# Minibinder variants against a zincin-like metallopeptidase toxin domain

The target was a zincin-like metallopeptidase toxin domain-containing protein from Enterobacterales.

Target sequence: PKISSLMDYIGDGRRVSGHTGFLDGVRLSRSQINNIAKEMEKLGIKVIRKADKYLPPNARAAFDYGLRNIYLRKNATLYEVYHEVIHAKQFAKIGREAYEALGRLSREEHVLNEILKSKNLFNEAEIAHAIKYVEGLREKFMMGLIN

Starting binder sequence: MSLEDLRAVQAYFDSLIKKVKESGFKKEVILDAWWKHAKVNELITPDIVSKMTEEQLKLYLKIQENFADLLGIDYF

Structure prediction before any mutation:
């Protein structure tokens, strides 16, 4: 379980492009992402598109609560964008100090809960990935590697 | 990869974090640290990780989570 969870965290995110090819998710258009970016700007959060060179090869996307940025790869899917938008909304609602104090596992559990409330937006592979991603984080939490 | 190798990676990542903190979290310094972190991660392939002992894996995971936590970044 530990090695499998680590491989999911590191290995699947190593590909520079084509993340959506493994989960077969709906890619968002530039216009759709621009509209989301406008909504995030109202929350004081910038969306950085085509951020592939700013992300480690093993990451699909990221929410930087230190700088208040969402980083998206070229060809991001609804799955990646929705994940980061949920983080951004939680951050905006409770503020930096409370957001940080929740700990990594609680922040990611929140995203999973919101994804599961909106299952109709995602295919089976995306839902399975979301569950497995958090299962890996739960293992790290139990090992004392994250909060 | 050996525990000695992992401790060297840890020291390197710690130095990147130190530079970010000393800069006052300037965006360009953060991005440089990200890029360098990503380059090291390209060398630590899934095959290498799969062959780590439990002790090596725990240290490796701690190194990676500490880097992300210290910079306030939740990678997906």
């Amino acid at each position: 379980p530990k090695i499998s969870s680590l491989m999911d965290y590191i290995g699947d995110g190593r590909r520079v492009s084509g993340h959506t090819g493994f989960l077969d998710g709906v890619r968002l258009s530039r216009s759709q992402i621009n509209n989301i970016a406008k909504e995030m700007e109202k929350l004081g959060i910038k969306v950085i598109r085509k951020a592939d060179k700013y992300l480690p090869p093993n990451a699909r996307a990221a929410f930087d609560y230190g700088l208040r940025n969402i980083y998206l790869r070229k060809n991001a899917t609804l799955y990646e964008v929705y994940h980061e938008v949920i983080h951004a909304k939680q951050f905006a609602k409770i503020g930096r100090e409370a957001y940080e104090a929740l700990g990594r596992l609680s922040r990611e559990e929140h995203v999973l809960n919101e994804i599961l409330k909106s299952k109709n937006l995602f295919n089976e592979a995306e839902i399975a990935h979301a569950i497995k991603y958090v299962e890996g984080l739960r293992e790290k939490f139990m090992m004392g590697l994250i909060n | 990869m050996s525990l000695e190798d992992l401790r060297a990676v840890q020291a390197y990542f710690d130095s990147l974090i130190k530079k970010v903190k000393e800069s006052g979290f300037k965006k360009e310094v953060i991005l440089d640290a990200w890029w360098k972190h990503a380059k090291v991660n390209e060398l630590i392939t899934p095959d290498i990780v799969s062959k780590m002992t439990e002790e090596q894996l725990k240290l490796y995971l701690k190194i990676q989570e500490n880097f992300a936590d210290l910079l306030g970044i939740d990678y997906f």

All structures and binding outcomes here were computed, and none was checked by experiment.

## Lys27Glu

The first mutant reversed the charge of Lys27, in the binder's helix 2, which only grazed target Leu67. Predicted affinity was essentially unchanged, so the starting design remained the current lead. Glu27 settled against Leu67, but the binder shifted and lost some packing on target Tyr54, Leu55 and Leu145, perhaps cancelling the gain.

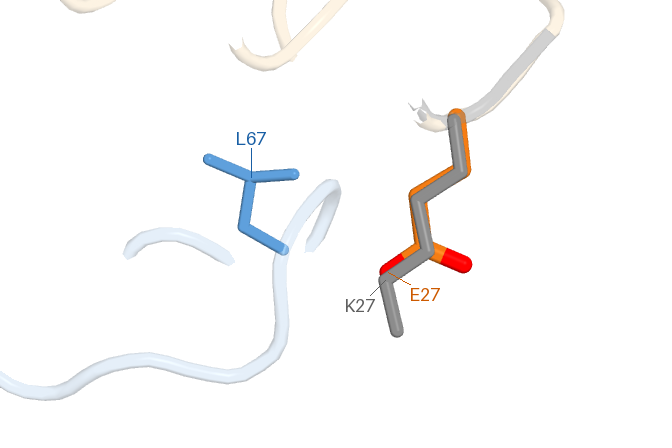
Lys27Glu near target Leu67, with the old binder overlaid on the new pose, the old side chain gray, the new one orange and the target residue blue. The close-ups each come from a single predicted structure, whose polar contacts are dashed; the text goes by what most predictions agree on, which may be fewer bonds.

## Trp35Asn, Tyr60Met, Glu65Leu and Phe76His

Binder Trp35 lay against target Lys53, and Tyr60 against target Leu6. Glu65 formed salt bridges with target Arg104 and Lys140, while the terminal Phe76 filled a pocket lined by target Arg60, Tyr79, Glu80, His83, His129 and Tyr133.

Together the changes were predicted to diminish binding, and they were dropped. The mutant could not be placed reliably on the target. Lost aromatic packing or charge pairing could have been responsible.

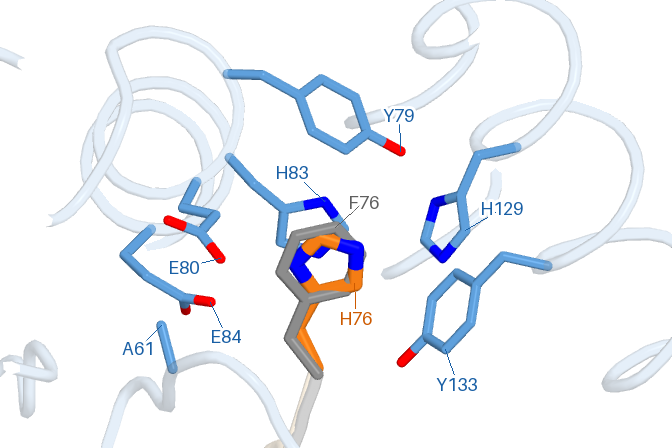
Phe76His among target Tyr79, Glu80, His83, His129 and Tyr133.

## Phe76Leu

Besides filling its pocket, binder Phe76 made backbone hydrogen bonds with target Arg60 and Ala61. With leucine there, predicted affinity held steady, and the current lead stayed. Leu76 kept those bonds and much of the packing, though not that on target Tyr79 and His129. An aromatic ring therefore seemed dispensable.

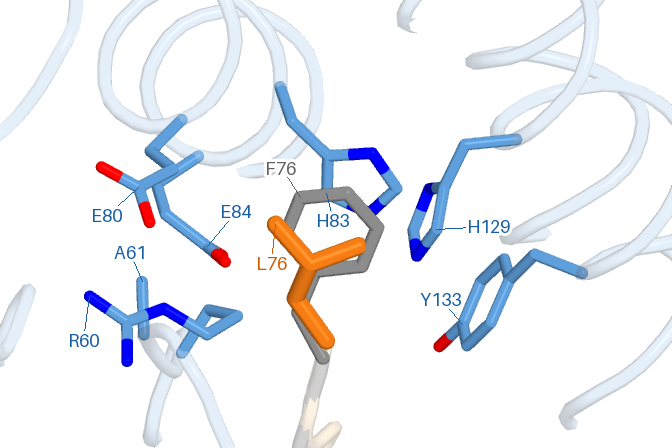
Phe76Leu with target Arg60, Ala61, Glu80, His83 and Tyr133.

## Leu31Phe and Asp74Tyr

Binder Leu31 rested on target Tyr54. Asp74, in the binder's terminal strand, paired its backbone with target Phe63 and its charge with target Arg104 and Arg107. Predicted affinity decreased, and neither change was kept. No dependable model of the complex emerged. Either new ring might have crowded the interface, but their effects could not be separated.

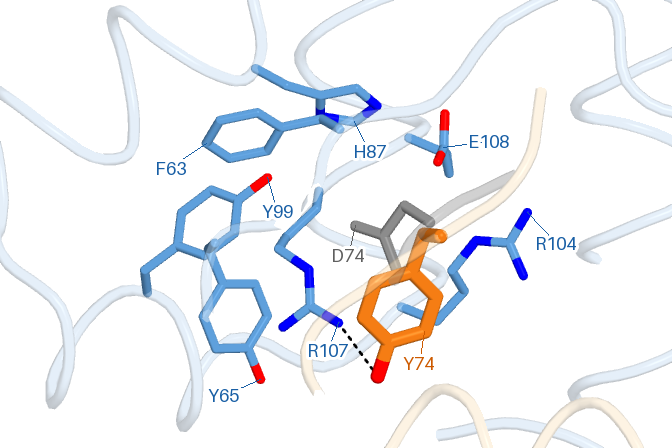
Asp74Tyr beside target Phe63, Arg104, Arg107 and Glu108.

## Glu65Arg

This change reversed the charge of Glu65, in binder helix 4, which bridged target Arg104 and Lys140 and touched Ile146. It was predicted to diminish binding and was discarded. The mutant's placement was uncertain, but the likely cause was a positive side chain facing two positive target residues, turning attraction into repulsion.

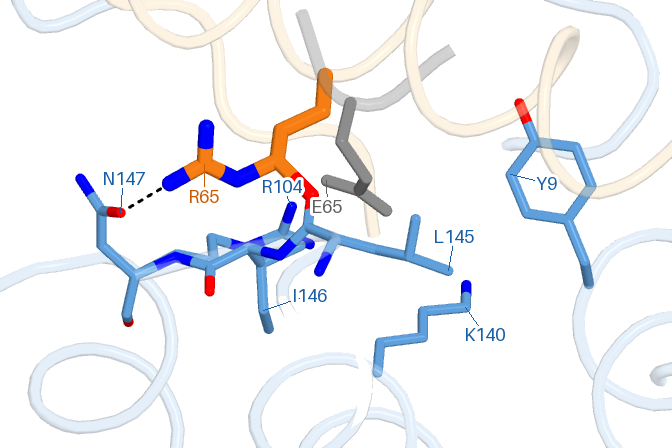
Glu65Arg near target Arg104, Lys140, Leu145 and Ile146.

## Ile30Lys and Ala38Met

In binder helix 2, Ile30 leaned on target Leu67, and Ala38 lightly brushed target Leu55, Pro56 and Pro57. Predicted affinity increased, making this mutant the current lead.

Lys30 still touched Leu67 and added a salt bridge to target Asp64, while Met38 packed against Pro56. Lysine can serve both roles because its charge sits at the end of a long hydrocarbon chain. That may have helped, although neither change was tested alone and contacts also formed elsewhere.

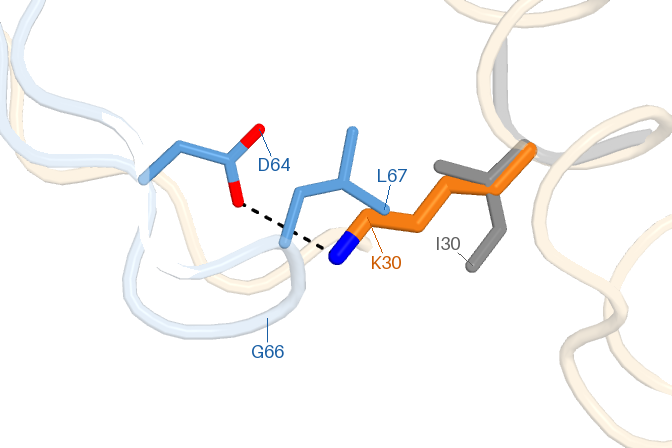
Ile30Lys with target Asp64, Gly66 and Leu67, the old binder overlaid on the new pose.

## Lys27Glu, Trp35Ala, Met38Ala and Lys62Arg

In the current lead, Lys27, Trp35, Met38 and Lys62 touched target Leu67, Tyr54, Pro56 and Leu145, respectively. The combination was predicted to boost binding greatly, and all four changes were carried forward alongside Lys30.

Glu27 gained a salt bridge to target Lys46. Ala35 and Arg62 retained their predecessors' partners, and Ala38 met target Leu55. Binder Leu31 now reached target Tyr71, and Trp34 hydrogen-bonded to target Asp64 and Tyr71. Smaller side chains may have let helix 2 seat more closely. Lys27Glu had been neutral in the starting design, so any benefit from it probably depended on its surroundings.

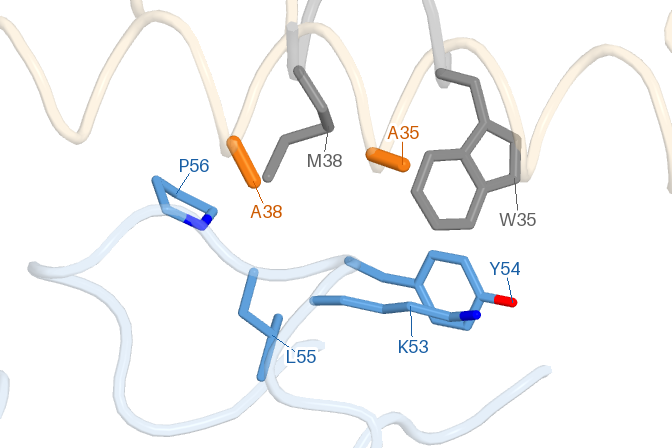
Met38Ala and Trp35Ala facing target Lys53, Tyr54, Leu55 and Pro56.

## Glu42Arg, Leu57Phe, Leu71Phe and Phe76Asp

Binder Glu42 contacted target Pro57, Leu57 contacted target Met7, Leu71 skimmed target Asp64, and Phe76 occupied its pocket. Predicted affinity decreased sharply, so the current lead stood.

Arg42 gained hydrogen bonds to the target backbone, Phe57 had no lasting contact, and Phe71 stayed peripheral. Asp76 hydrogen-bonded to target His83, His87 and Tyr133, but gave up most of the pocket packing and lay near target Glu84 and Glu108. Burying a carboxylate beside other acids plausibly cost more than the new bonds repaid, though the other changes may have contributed.

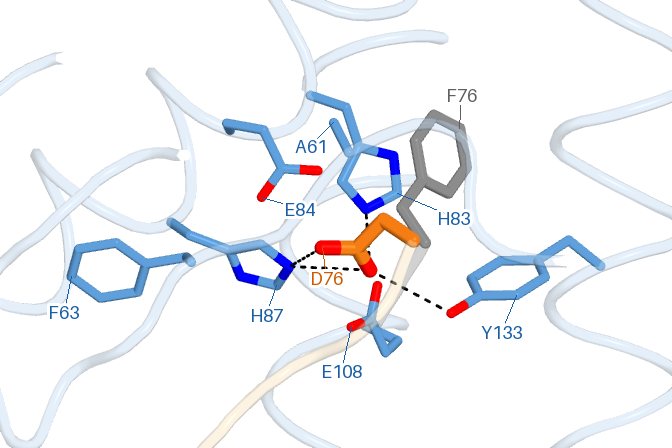
Phe76Asp among target His83, Glu84, His87, Glu108 and Tyr133.

## Leu31Pro, Arg62Glu, Asp69Thr and Leu71Val

Binder Leu31 nestled against target Tyr54 and Tyr71, and Arg62 against target Leu145. In helix 4, Asp69 and Leu71 made only glancing contact with target Tyr65 and Asp64, respectively. These changes were predicted to diminish binding severely and were rejected.

The binder moved, positions 31, 62 and 69 lost touch with the target, and the salt bridges to target Lys46 and Asp64 disappeared. Proline lacks the backbone hydrogen that a helix needs, so distortion of helix 2 was one reasonable suspect.

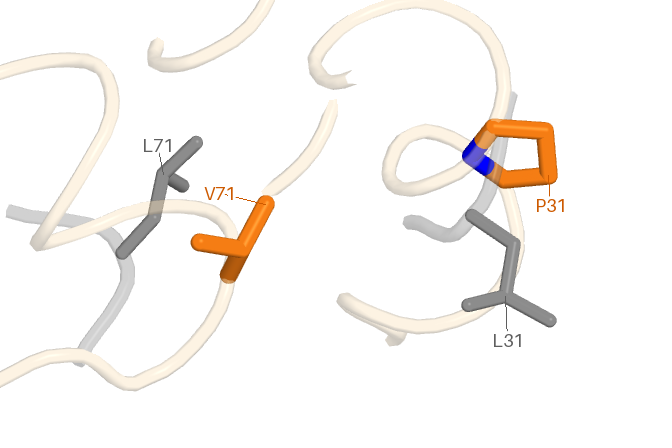
Leu31Pro and Leu71Val, with the old binder overlaid on the new pose and no target residue near enough to draw.

## Asp69Asn and Asp74Ser

Binder Asp69 scarcely reached target Tyr65. Asp74 bonded to target Tyr99, Arg104 and Arg107, but also sat near the target's acidic Glu108. Predicted affinity barely moved, and the changes were not adopted.

Asn69 had no stable partner. Ser74 lost the salt bridges but preserved the backbone bond to target Phe63. Relief from Glu108 repulsion may have offset the lost attraction.

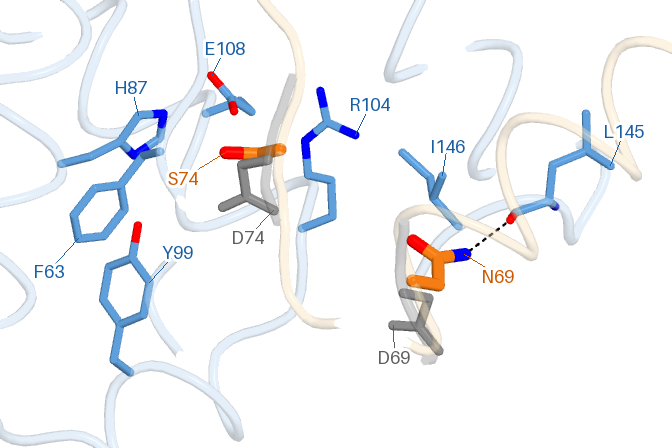
Asp74Ser and Asp69Asn with target Phe63, Tyr99, Arg104, Glu108 and Leu145.

## Phe76Ile

Isoleucine replaced the binder's terminal ring, which lay among target Tyr79, Glu80, His83 and their pocket neighbors. The change was predicted to diminish binding, so Phe76 stayed.

Ile76 kept the backbone bonds and most of the packing but lost Glu80, and binder Trp34 lost its hydrogen bonds to the target. Isoleucine branches closer to the backbone than the tolerated leucine and may have fitted less comfortably, though the contacts did not clearly explain the difference.

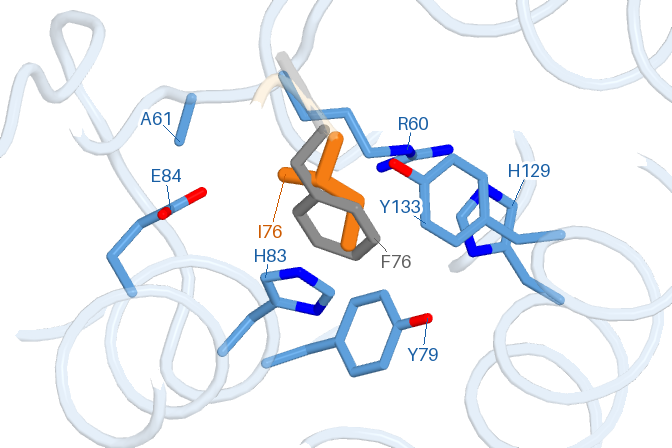
Phe76Ile with target Arg60, Tyr79, His83, His129 and Tyr133.

## Ala38Trp and Val49Ile

Binder Ala38 sat against target Leu55, and Val49, in helix 3, against target Met7. A large decrease in predicted affinity ruled this mutant out.

Trp38 touched target Pro57 instead, and Ile49 made only faint contact. The salt bridge from binder Glu27 and the hydrogen bonds from Trp34 were lost. A rigid, bulky ring at position 38 may have pried at helix 2 in a way that flexible methionine had not, but its effect was not isolated.

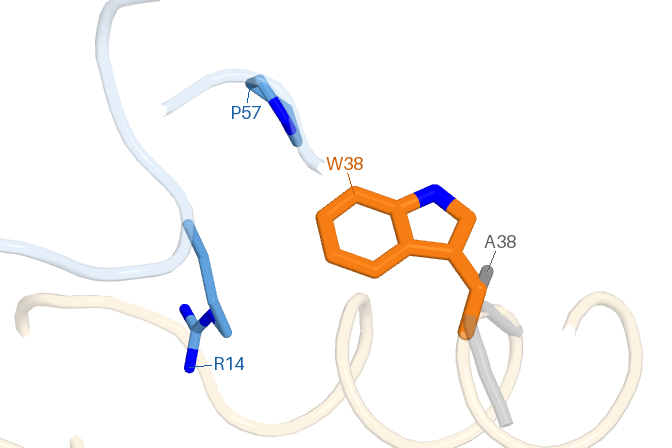
Ala38Trp with target Arg14 and Pro57, the old binder overlaid on the new pose.

## Ala38Lys, Asn41Glu, Gly72Asn and Phe76Leu

Binder Ala38 and Asn41 touched target Leu55 and Pro56, respectively. The loop residue Gly72 paired its backbone with target Tyr65, and Phe76 filled the pocket. The mutant was predicted to bind about as well as the current lead and did not replace it.

Lys38 stretched along target Lys53 to Pro56, Glu41 kept the Pro56 contact, Asn72 added a hydrogen bond to Tyr65, and Leu76 sat as it had earlier. These gains may have balanced the loss of binder Trp34's hydrogen bonds. Position 38 again seemed to accept a long, flexible chain.

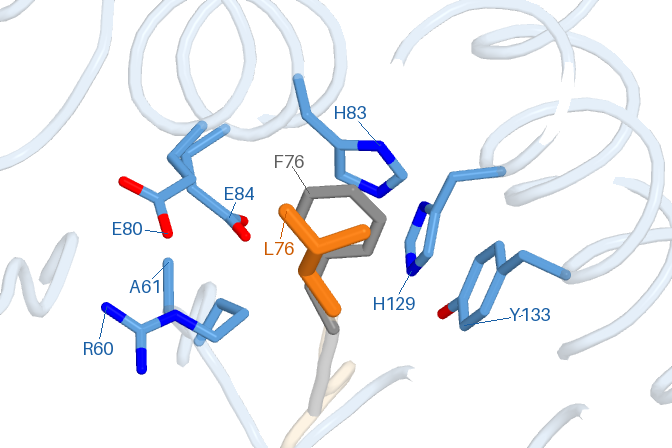
Phe76Leu beside target Arg60, Ala61, Glu80, His83 and Tyr133.

## Ala38Trp, Pro46Trp, Tyr75Trp and Phe76Ala

Binder Ala38 touched target Leu55, whereas Pro46 had no regular partner. Tyr75, next to the pocket-filling Phe76, lay across target Leu55, Pro56, Ala59 and Ala62. Predicted affinity decreased steeply, and nothing was retained. No convincing bound arrangement was found. Emptying the pocket and adding bulk at positions 38 and 75 were both plausible causes.

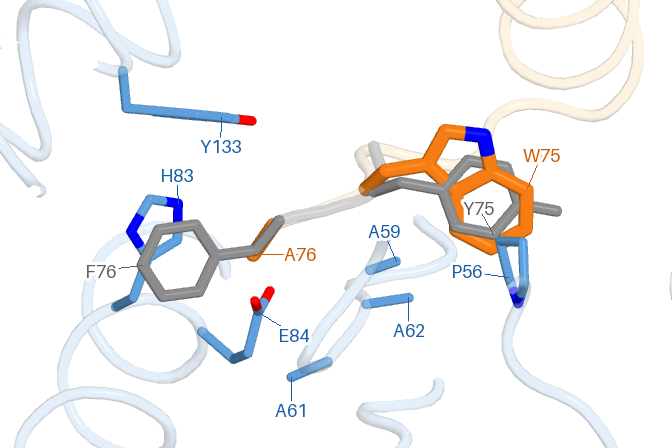
Phe76Ala and Tyr75Trp with target Pro56, Ala59, Ala62, His83 and Tyr133.

## Asp74Val

This change removed the charge of binder Asp74, which paired with target Arg104 and Arg107 near Glu108. Predicted binding was comparable, and the current lead was retained. Val74 kept the backbone bond to target Phe63 and packed against target Tyr65, His87 and Arg104. As with serine, backbone pairing appeared to matter more than charge.

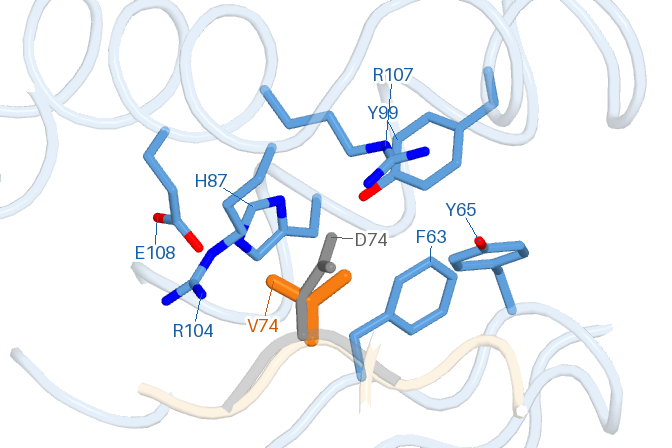
Asp74Val among target Phe63, Tyr65, His87, Arg104 and Arg107.

## Trp34Met

Trp34, in binder helix 2, packed against target Tyr54 and Tyr71 and hydrogen-bonded to target Asp64 and Tyr71. Methionine was predicted to boost binding, and this mutant became the current lead.

Met34 touched both tyrosines without those hydrogen bonds, while binder Glu27 gained one to target Asn69. The flexible side chain may have fitted the tyrosines with less strain, although the contacts alone did not account for the gain. The result also suggested that losing Trp34's bonds had not itself caused the earlier declines.

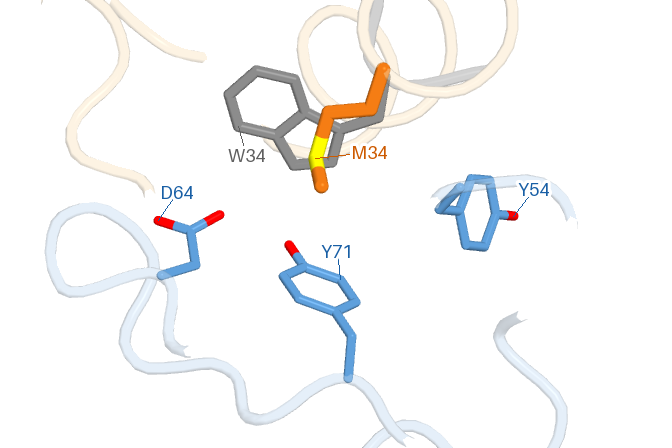
Trp34Met beside target Tyr54, Asp64 and Tyr71.

## Leu61Asp

Leu61, in binder helix 4, rested on target Leu145. Aspartate left predicted affinity about level and was not carried forward. Asp61 only brushed target Lys140 and Leu145, and binder Glu65 lost its packing on Leu145. This hydrophobic contact probably contributed little.

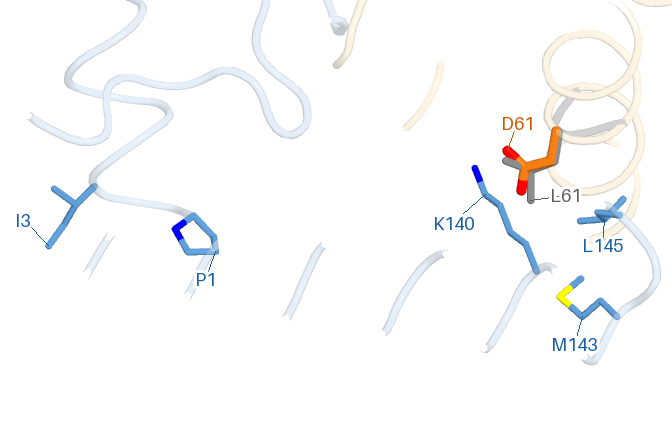
Leu61Asp near target Lys140, Met143 and Leu145.

## The final design and what the predictions favor

The best design overall was the Trp34Met mutant, which also carried Lys27Glu, Ile30Lys, Trp35Ala and Lys62Arg. Its modelled interface was confident, and its predicted affinity was far above that of the start.

Final sequence: MSLEDLRAVQAYFDSLIKKVKESGFKEEVKLDAMAKHAKVNELITPDIVSKMTEEQLKLYLRIQENFADLLGIDYF

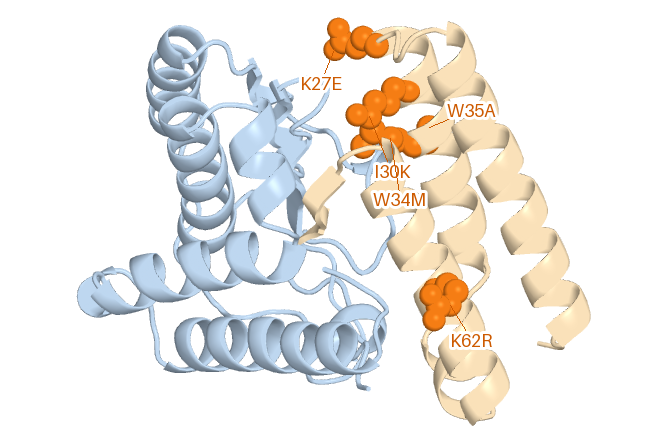
The final complex, with the target pale blue, the binder pale orange and side chains that differ from the start as orange spheres.

The predictions favor a binder whose tail, at positions 72, 74 and 76, pairs its backbone with target Tyr65, Phe63, Ala61 and Arg60. Binder Tyr75 covers the target loop around Pro56, and phenylalanine or leucine at 76 fills the pocket. Position 74 accepts aspartate, serine or valine.

Along helix 2, they favor Glu27 and Lys30 opposite target Lys46 and Asp64, with nonpolar Leu31 and Met34 against target Tyr54 and Tyr71. Alanine suits position 35, and a small or flexible side chain suits 38. In helix 4, they favor an acid at 65, facing target Arg104 and Lys140, while 61 is more forgiving.

The clearest things to avoid are arginine at binder position 65 and isoleucine at 76. On weaker evidence from combined changes, the predictions also disfavor proline or phenylalanine at 31, tryptophan at 38 or 75, tyrosine at 74, and a tiny or polar residue at 76.